# Designing a nanobody against ATP phosphoribosyltransferase

Target, ATP phosphoribosyltransferase from the Terrabacteria group (possibly one domain of it): MIKIAMTKGRIQNQSMTLLKKAGYDILPILSMGRALQVKTADDFEFIFGKANDVVTFLEHGIVDVGFVGKDTLEDNDFKDYYELADLKIGNCCFALAAPPAYRKKEFQARKRIASKYPKVTKKYFETQKEDVEIIKLEGSVELGPVVGLSDAIVDLVETGNTLAANGLEIIARISEVSTRLIVNKSSFKFKEKEILEMVRRLNDVK

Starting nanobody (VHH), the binder: QVQLVESGGGLVQVGGSLRLSCVVSGSTGEPIIMGWYRQAPGKRREMVADITLYGSTDYAGSVKGRFTISRDNAKKTSYLQMNNVKPEDTGVYYCRLLSGDAYWGQGTQVTVSS

Predicted starting complex, target first:
């Protein structure tokens, strides 16, 4: 039995497509209705939750394997897992973005950076040896510069269309993001062959 | 045929440093995990460090903060940087590779002397 936590929504849908390509039974998942957990013919048990809850379930050994975005992993305190696969779904990148005037502006006080991802933002500016004020927003981060809350943002960028629509340009690209397969380290010790077989089959079809 | 060849072992003084290398040759898939194990005489082989293709690592508690594992995926090579070595680090160090099956090297001796 391999217990798998999967992020609900887009990651779930795209990951199910990948699992089907790899020859795994997804029919119980498609027919689960409002249930939050389901067993399949491959001796898997799936649970579905929000991205940070997937990490929490993995941390506490509730599941052996997690399917979760790299964005969540980079902004989470828990780091004590094996990252065994990049599933190459949900591709985007973290970027520093701002109005064009940002490049020319002389800052007299600390720069203000709006982000949903304070840890990613803090780490980036530490590598730049720059002290900034980070203002956490839960969404619509592009509004920060528009309404005068911030000088720049750190956010996920896929195409740049939303940035351009709000008068923002990419100042720097920070890191690549996609859906990752992570594994509890104790689970890997006891279920090594089964977990590696799943990783191999997913790698073959992604 | 897959072969793992360790190098860099030898005699090192307490508090010193040593760097082990493991080169993978032969036809295999991409190494998902490369790692180092060690065995002292009369004791069980124990994990020292692992590193995944994507850079996540694990260390035995006894070496954490002193040893660093790294890998060069293009050369199919792993490295174990051993700093501030202790007499307890003495043993035969084995390279391990996981790419579906497990493969082991022949081992390289590390001896820590005062």
């Amino acid at each position: 039995m391999i217990k798998i936590a999967m992020t609900k929504g887009r990651i779930q849908n795209q990951s199910m497509t990948l699992l089907k390509k790899a020859g795994y039974d997804i029919l119980p998942i498609l027919s689960m209705g409002r249930a939050l957990q389901v067993k399949t013919a491959d001796d898997f048990e799936f649970i579905f939750g929000k991205a940070n809850d997937v990490v929490t379930f993995l941390e506490h050994g509730i599941v052996d394997v997690g399917f979760v975005g790299k964005d969540t992993l980079e902004d989470n305190d828990f780091k004590d897992y094996y990252e065994l696969a990049d599933l190459k779904i949900g591709n985007c990148c973290f970027a520093l973005a701002a109005p064009p005037a940002y490049r020319k502006k002389e800052f007299q006080a600390r720069k203000r950076i709006a982000s949903k991802y304070p840890k990613v933002t803090k780490k980036y500016f530490e590598t730049q040896k720059e002290d900034v004020e980070i203002i956490k927003l839960e969404g619509s981060v592009e509004l920060g510069p528009v309404v005068g809350l911030s000088d720049a943002i750190v956010d996920l960028v896929e195409t740049g269309n939303t940035l351009a629509a709000n008068g923002l340009e990419i100042i720097a690209r920070i890191s690549e993001v996609s859906t990752r397969l992570i594994v509890n380290k104790s689970s890997f010790k006891f279920k090594e062959k089964e977990i590696l077989e799943m990783v191999r089959r997913l790698n073959d079809v992604k | 045929q897959v072969q793992l060849v360790e190098s860099g072992g030898g005699l090192v003084q307490v508090g010193g440093s040593l760097r082990l290398s493991c080169v993978v040759s032969g036809s295999t898939g991409e190494p998902i995990i490369m790692g180092w194990y060690r065995q002292a005489p009369g004791k069980r082989r124990e994990m020292v460090a692992d590193i995944t293709l994507y850079g996540s690592t694990d260390y035995a508690g006894s070496v954490k903060g002193r040893f660093t594992i790294s890998r060069d995926n293009a050369k199919k090579t792993s490295y174990l940087q051993m700093n501030n070595v202790k007499p307890e680090d003495t043993g035969v160090y084995y390279c391990r590779l996981l790419s579906g099956d497990a493969y082991w090297g022949q081992g390289t001796q590390v001896t820590v002397s005062s």

The site on the target combined a strand, Tyr82 to Asp86, with helical residues including Lys185, Phe188, Glu192 and Leu196. In the starting model, the binder's CDR2 lay against the strand and reached Lys185, while CDR1 and CDR3 met the helical surface. Numbering runs sequentially along each chain and follows no antibody scheme.

All structures and binding effects described here, however plausible, were computed and not measured. Each round mutated the working design, meaning the best binder up to that point, and was compared with it. Mutations always refer to the binder.

## Round 1: Thr52Val and Leu98Pro

With Thr52Val in CDR2 and Leu98Pro in CDR3, the variant ranked far lower and could not be placed reliably. Thr52 had rested against the target's Tyr82 and Leu84 and hydrogen-bonded to the Glu83 backbone. Leu98 had covered the target's Phe188, Glu192 and Leu196. Valine lacks threonine's hydroxyl and proline constrains a loop, so either could have been responsible.

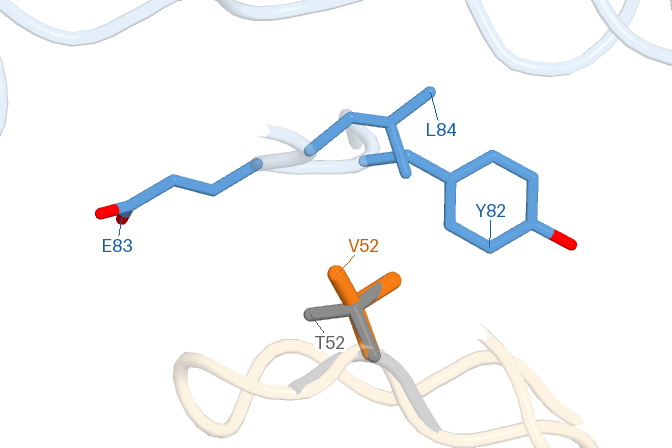
Thr52Val overlaid on the earlier pose by target Tyr82, Glu83 and Leu84, with the old side chain gray, the new one orange and target residues blue. These views use one predicted model apiece and draw its polar contacts as dashes; the discussion ignores those that don't recur across predictions.

## Round 2: Ile33Leu and Asp50Tyr

Ile33Leu in CDR1 and Asp50Tyr in CDR2 sharply decreased predicted affinity, leaving no trustworthy model of the complex. Ile33 had touched the target's Leu84 and Phe188, and Asp50 had hydrogen-bonded to its Tyr82. Leucine branches differently from isoleucine and tyrosine is much larger than aspartate, so the pair may have spoiled a close fit.

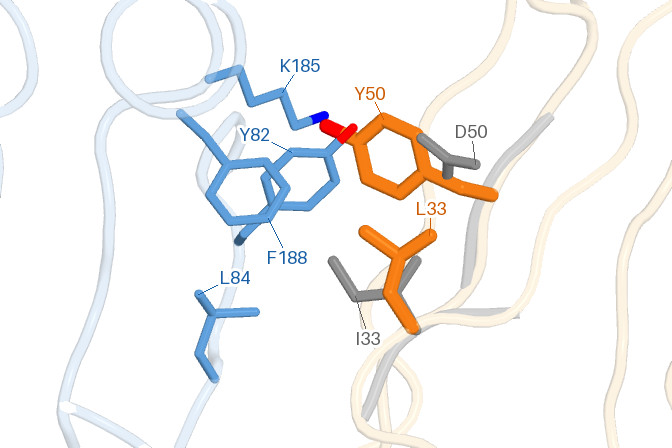
Ile33Leu and Asp50Tyr overlaid on the earlier pose, near target Tyr82, Leu84 and Phe188.

## Round 3: Ile32Ser and Leu98Phe

The combination of Ile32Ser in CDR1 and Leu98Phe ranked much worse, and its position on the target was uncertain. Both original residues had leaned on the target's Leu96-to-Lys206 half of the chain at the same point, Leu196. Serine offers little nonpolar surface there, while a rigid phenyl ring may have been hard to accommodate. Their effects could not be separated.

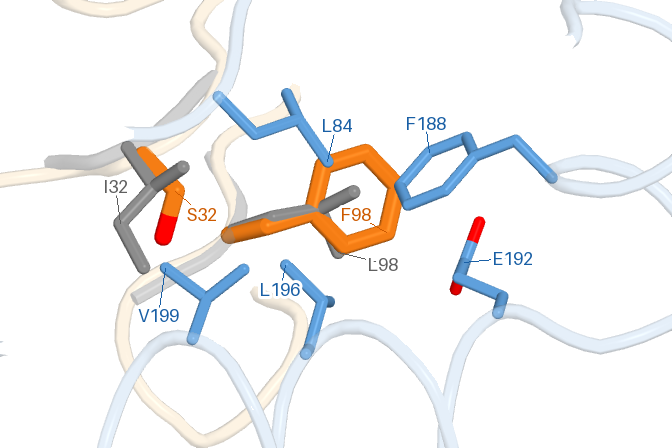
Ile32Ser and Leu98Phe overlaid on the earlier pose, near target Phe188, Glu192 and Leu196.

## Round 4: Thr52Ile and Ser56Asp

Predicted affinity decreased steeply with Thr52Ile and Ser56Asp, and no dependable pose emerged. Both CDR2 residues had hydrogen-bonded to the backbone of the target's Glu83. The pair removed both hydroxyls and introduced a negative charge near an acidic stretch of the target, possibly loosening the loop's hold on the strand.

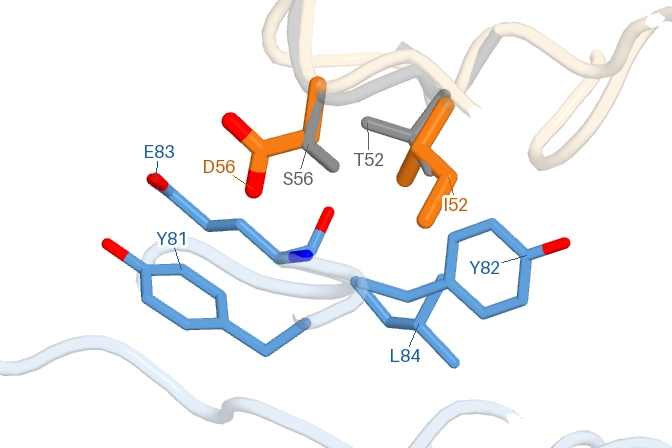
Thr52Ile and Ser56Asp overlaid on the earlier pose, beside target Tyr81 to Leu84.

## Round 5: Ser56Thr and Ala102Ser

With Ser56Thr and Ala102Ser, the variant ranked higher and became the working design. Thr56 kept serine's contact with the target's Tyr82 and its hydrogen bond to the Glu83 backbone, and it added packing against Tyr81 and Glu83. An extra methyl group on a retained hydroxyl was the likely benefit. Position 102 in CDR3 had no lasting target contact before or after, although neither mutation was tried alone.

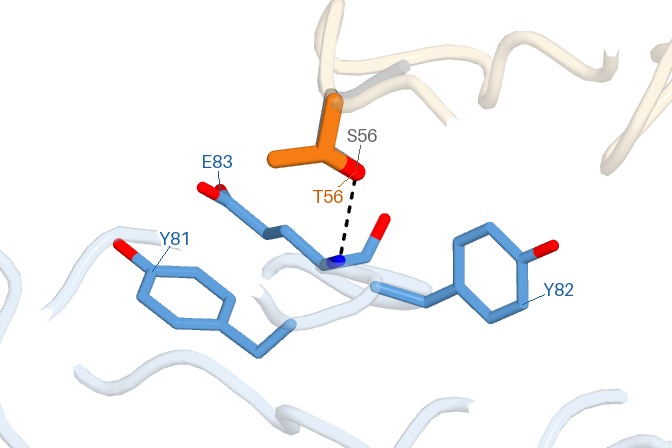
Ser56Thr beside target Tyr81, Tyr82 and Glu83.

## Round 6: Thr52Leu and Asp58Trp

Thr52Leu with Asp58Trp in CDR2 ranked far worse, without a credible placement. In the working design, Asp58 had lain against the target's Tyr82 and formed salt bridges with Lys185 and Lys189, despite the like charge of nearby Asp80. Tryptophan cannot pair with lysine in that way, and Leu52 had no hydroxyl for the strand. Both losses may have mattered.

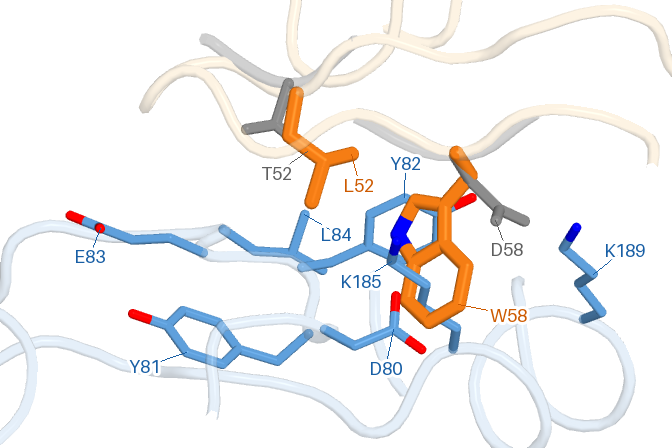
Thr52Leu and Asp58Trp overlaid on the earlier pose, near target Tyr82, Glu83, Lys185 and Lys189.

## Round 7: Thr52Ile and Thr56Lys

Pairing Thr52Ile with Thr56Lys greatly decreased predicted affinity and left the binding mode unresolved. The two threonines had bonded to the target's Glu83 backbone, which calls for a short, well-placed polar group more than an opposite charge. Since Thr52Ile was also present in round 4, neither round showed what a charge at 56 does alone.

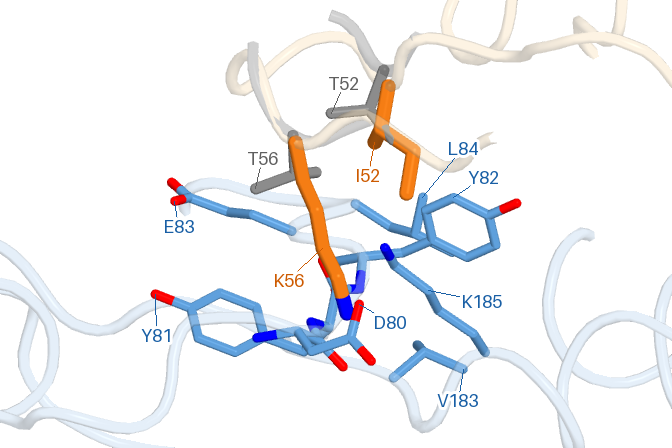
Thr52Ile and Thr56Lys overlaid on the earlier pose, near target Asp80 to Leu84.

## Round 8: Arg96Asn and Leu98Phe

The CDR3 mutations Arg96Asn and Leu98Phe gave a variant that ranked much lower and had no reliable pose. Arg96 had formed a salt bridge with the target's Glu192, which short, neutral asparagine cannot reproduce. However, the ring at 98 was shared with round 3, so the loss could not be assigned to the salt bridge alone.

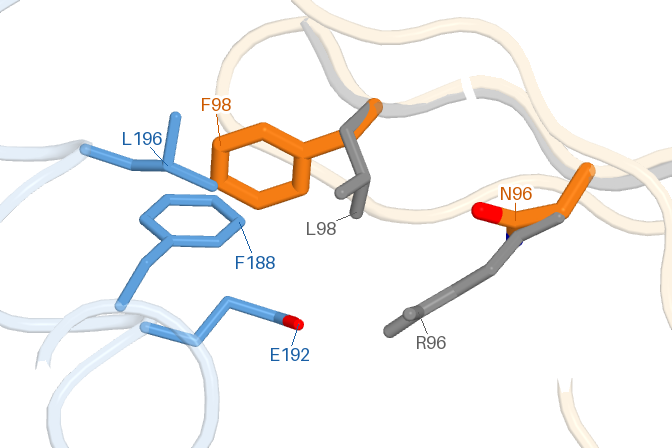
Arg96Asn and Leu98Phe overlaid on the earlier pose, facing target Phe188, Glu192 and Leu196.

## Round 9: Gly29Phe and Tyr54Leu

After Gly29Phe in CDR1 and Tyr54Leu in CDR2, the design ranked far lower, with no convincing arrangement on the target. Tyr54 had stretched along the target's Glu83 to Asp86 and hydrogen-bonded to the Asp86 backbone, a reach that leucine lacks. Gly29 had made no persistent contact, but replacing a glycine can alter a loop's shape.

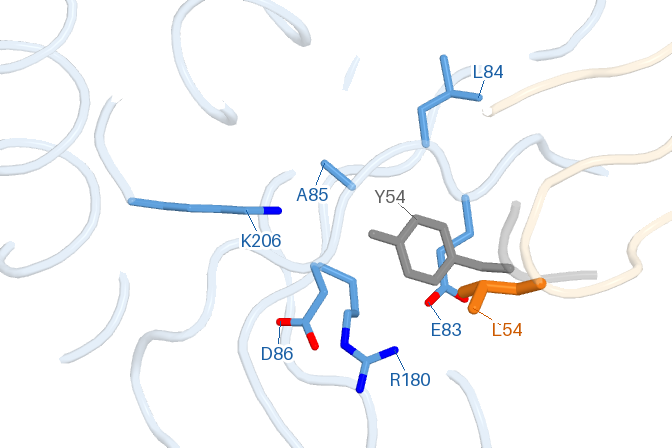
Tyr54Leu near target Glu83 to Asp86, Arg180 and Lys206.

## Round 10: Asp50Phe and Asp58Asn

Asp50Phe and Asp58Asn together decreased predicted affinity. Phe50 lay against the target's Tyr82 and Leu84 but gave up the hydrogen bond to Tyr82. Asn58 still touched Tyr82 and bonded to the Glu83 backbone, but the lysine salt bridges were gone.

The binder also shifted. Its Ile33 moved from the target's Leu84 and Phe188 to Leu196, and its Thr52 left Tyr82, while its Ile32 reached Arg200 and its Met47 reached Tyr82. The new contacts apparently did not make up for those lost.

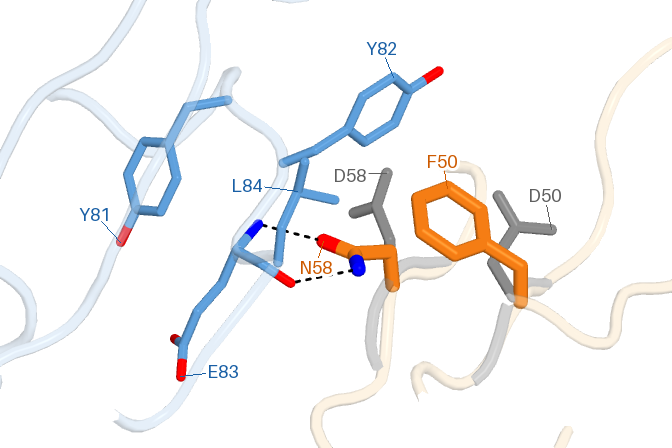
Asp50Phe and Asp58Asn by target Tyr81 to Leu84, with the old binder overlaid on the new pose.

## Round 11: Asp50Ser

Asp50Ser alone ranked far worse, and the complex could not be modelled with confidence. Serine is polar, but it is shorter than aspartate and uncharged, so it probably could not maintain the hydrogen bond to the target's Tyr82. Together with the aromatic variants, this suggested a need for the reach and acceptor chemistry of aspartate.

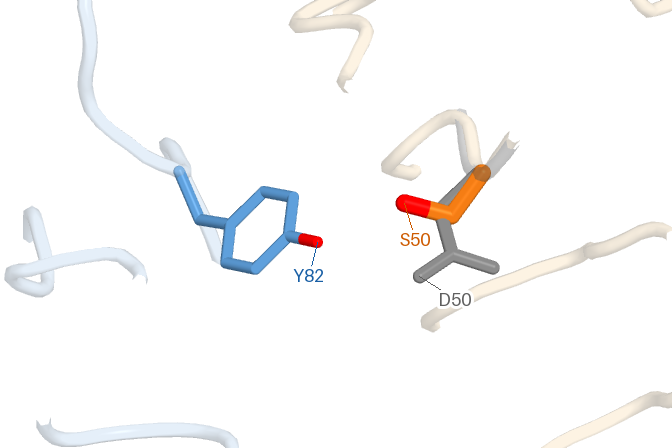
Asp50Ser overlaid on the earlier pose, beside target Tyr82.

## Round 12: Tyr54Ala and Ser102Phe

Tyr54Ala combined with Ser102Phe brought a large decrease in predicted affinity and no well-defined pose. Alanine removed the ring that had covered the target's Glu83 to Asp86. That seemed the more direct cause, since Ser102 had no regular contact with the target, but an effect of phenylalanine on CDR3 remained possible.

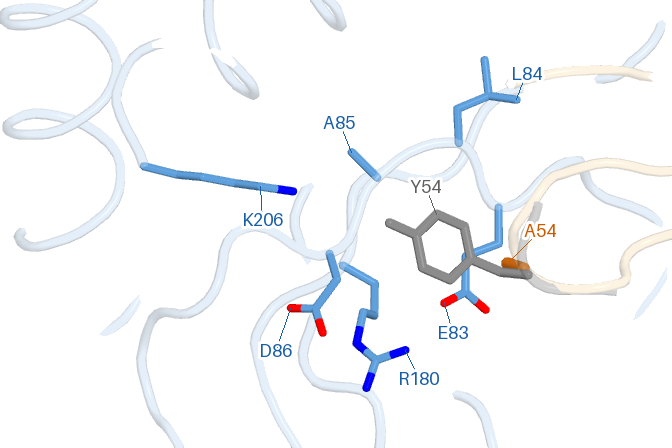
Tyr54Ala overlaid on the earlier pose, along target Glu83 to Asp86.

## Round 13: Thr52Glu and Tyr54His

The variant carrying Thr52Glu and Tyr54His ranked much lower and found no dependable placement. Glutamate put a longer, charged side chain where threonine had fitted against the target's Tyr82 and Leu84, close to acidic Glu83. Histidine kept a ring but perhaps could not reach the Asp86 backbone. Either could have disrupted CDR2's fit.

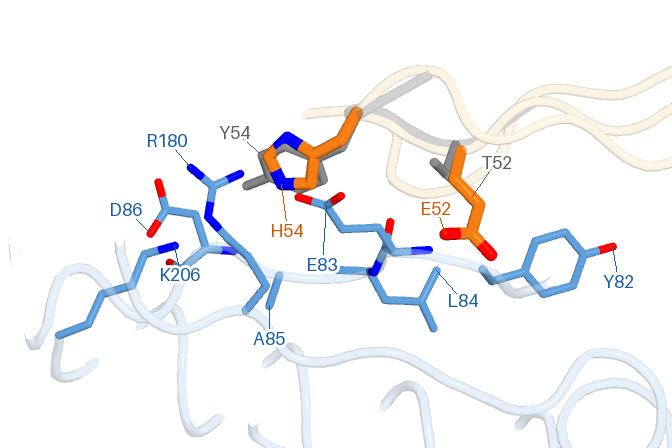
Thr52Glu and Tyr54His overlaid on the earlier pose, along target Tyr82 to Asp86.

## Round 14: Tyr54Arg and Leu98Ile

For Tyr54Arg with Leu98Ile, predicted affinity decreased markedly and the pose was in doubt. Arginine might seem suited to the target's Glu83 and Asp86, but Tyr54 had relied on packing and a backbone bond there. Isoleucine also changed the branching of the side chain facing the target's Phe188 and Leu196, so the cause stayed ambiguous.

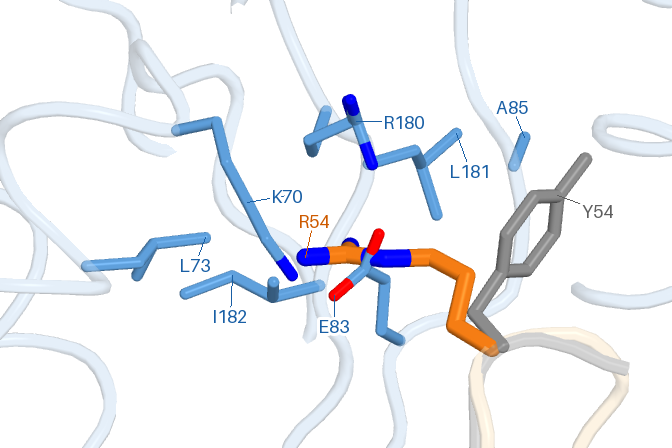
Tyr54Arg overlaid on the earlier pose, near target Glu83, Ala85 and Arg180.

## Round 15: Thr57Trp

Thr57Trp in CDR2 increased predicted affinity and was carried into the working design. Both the old and the new residue hydrogen-bonded to the target's Lys185 through their own backbone, an interaction that needs no particular side chain. The tryptophan ring added no target contact, so the contacts did not explain the gain.

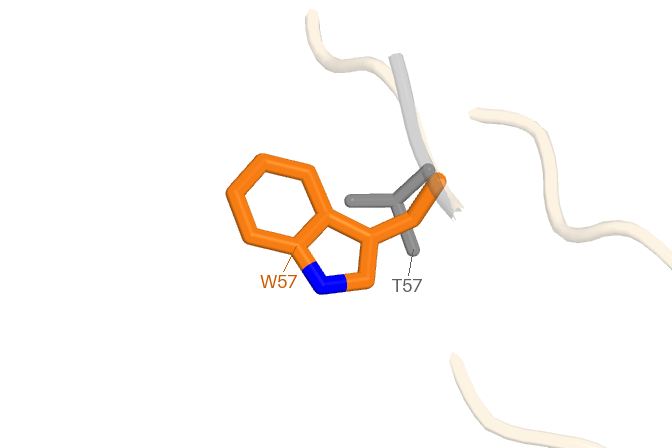
Thr57Trp, with no target residue near enough to be drawn.

## Round 16: Tyr54Leu

On its own, Tyr54Leu ranked lower. Leucine still touched the target's Glu83 and Ala85, but it lost Leu84, Asp86 and the backbone hydrogen bond. The binder's Thr56 also lost contact with Tyr81. This supported the idea that tyrosine's length and hydroxyl suit the strand. The decline was milder than in round 9, although this variant both lacked Phe29 and carried Trp57.

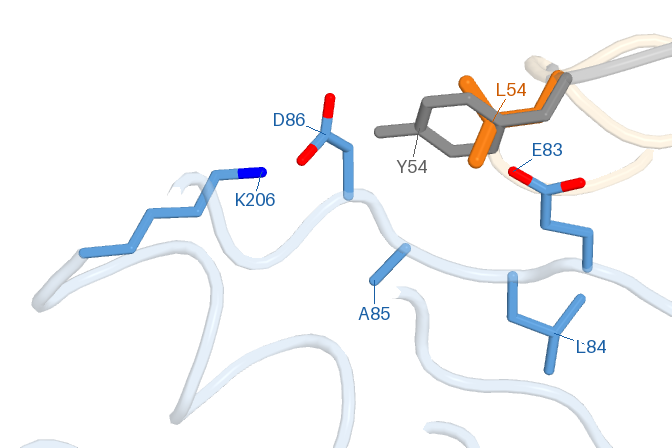
Tyr54Leu beside target Glu83 to Asp86 and Lys206.

## Round 17: Leu98Asn and Ser99Gly

With Leu98Asn and Ser99Gly in CDR3, the variant ranked better and became the working design. Asn98 traded leucine's packing on the target's Phe188, Glu192 and Leu196 for a hydrogen bond to Glu192. Gly99 only grazed Leu196, where serine had made no consistent contact. A polar partner may suit the glutamate better than the nonpolar residues tried at 98, and glycine may have let the loop adjust. Neither was tested separately.

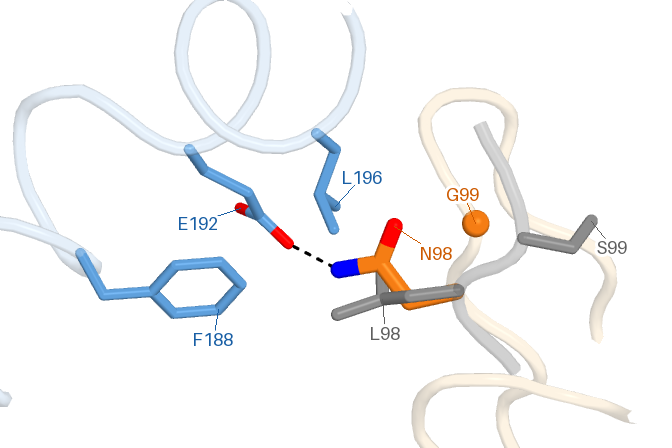
Leu98Asn and Ser99Gly near target Phe188, Glu192 and Leu196.

## Round 18: Thr52Tyr

Thr52Tyr ranked far lower, and the binder could no longer be positioned reliably. Threonine had fitted against the target's Tyr82 and Leu84 while bonding to the Glu83 backbone. Tyrosine carries its hydroxyl much farther out, on a bulky ring. A need for a small residue with a short-reaching hydroxyl would fit this and the paired valine, isoleucine, leucine and glutamate variants.

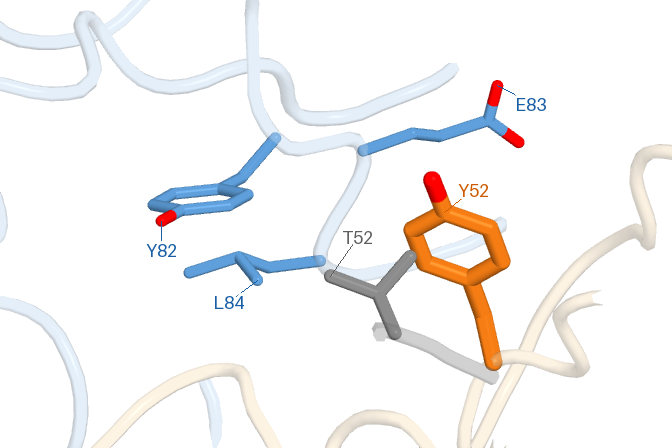
Thr52Tyr overlaid on the earlier pose, by target Tyr82, Glu83 and Leu84.

## The resulting design

The best design came from round 17 and carried Ser56Thr, Thr57Trp, Leu98Asn, Ser99Gly and Ala102Ser. It ranked far higher than the starting nanobody, and its interface was predicted with confidence.

Final sequence: QVQLVESGGGLVQVGGSLRLSCVVSGSTGEPIIMGWYRQAPGKRREMVADITLYGTWDYAGSVKGRFTISRDNAKKTSYLQMNNVKPEDTGVYYCRLNGGDSYWGQGTQVTVSS

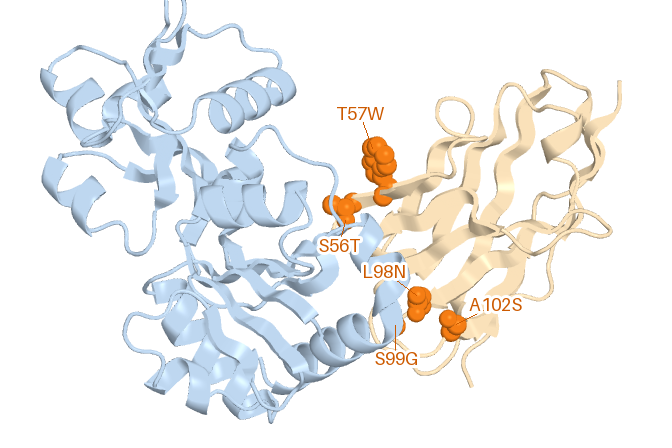
The whole final complex, with the target pale blue, the binder pale orange and side chains that differ from the start as orange spheres.

## What the target wants from a binder

The predictions favored a close fit between CDR2 and the target's strand. That meant aspartate at binder position 50 bonding to Tyr82, threonines at 52 and 56 bonding to the Glu83 backbone, and tyrosine at 54 extending to Asp86. Single mutations supported the choices at 50, 52 and 54. Tryptophan was preferred to threonine at 57, for reasons that remained unclear.

On the helical side, the favored design had acidic Asp58 paired with the target's Lys185, and Arg96 and Asn98 engaging Glu192, with glycine at 99. The binder's nonpolar Ile33 bridged the target's Leu84 and Phe188. Evidence for these positions was less direct because they were only mutated in pairs.

The predictions argued against shortening position 50, enlarging 52 or removing the tyrosine at 54. More tentatively, they disfavored losing the hydroxyl at 52 or 56, removing the charge at 58 or 96, and placing a ring at 50 or 98.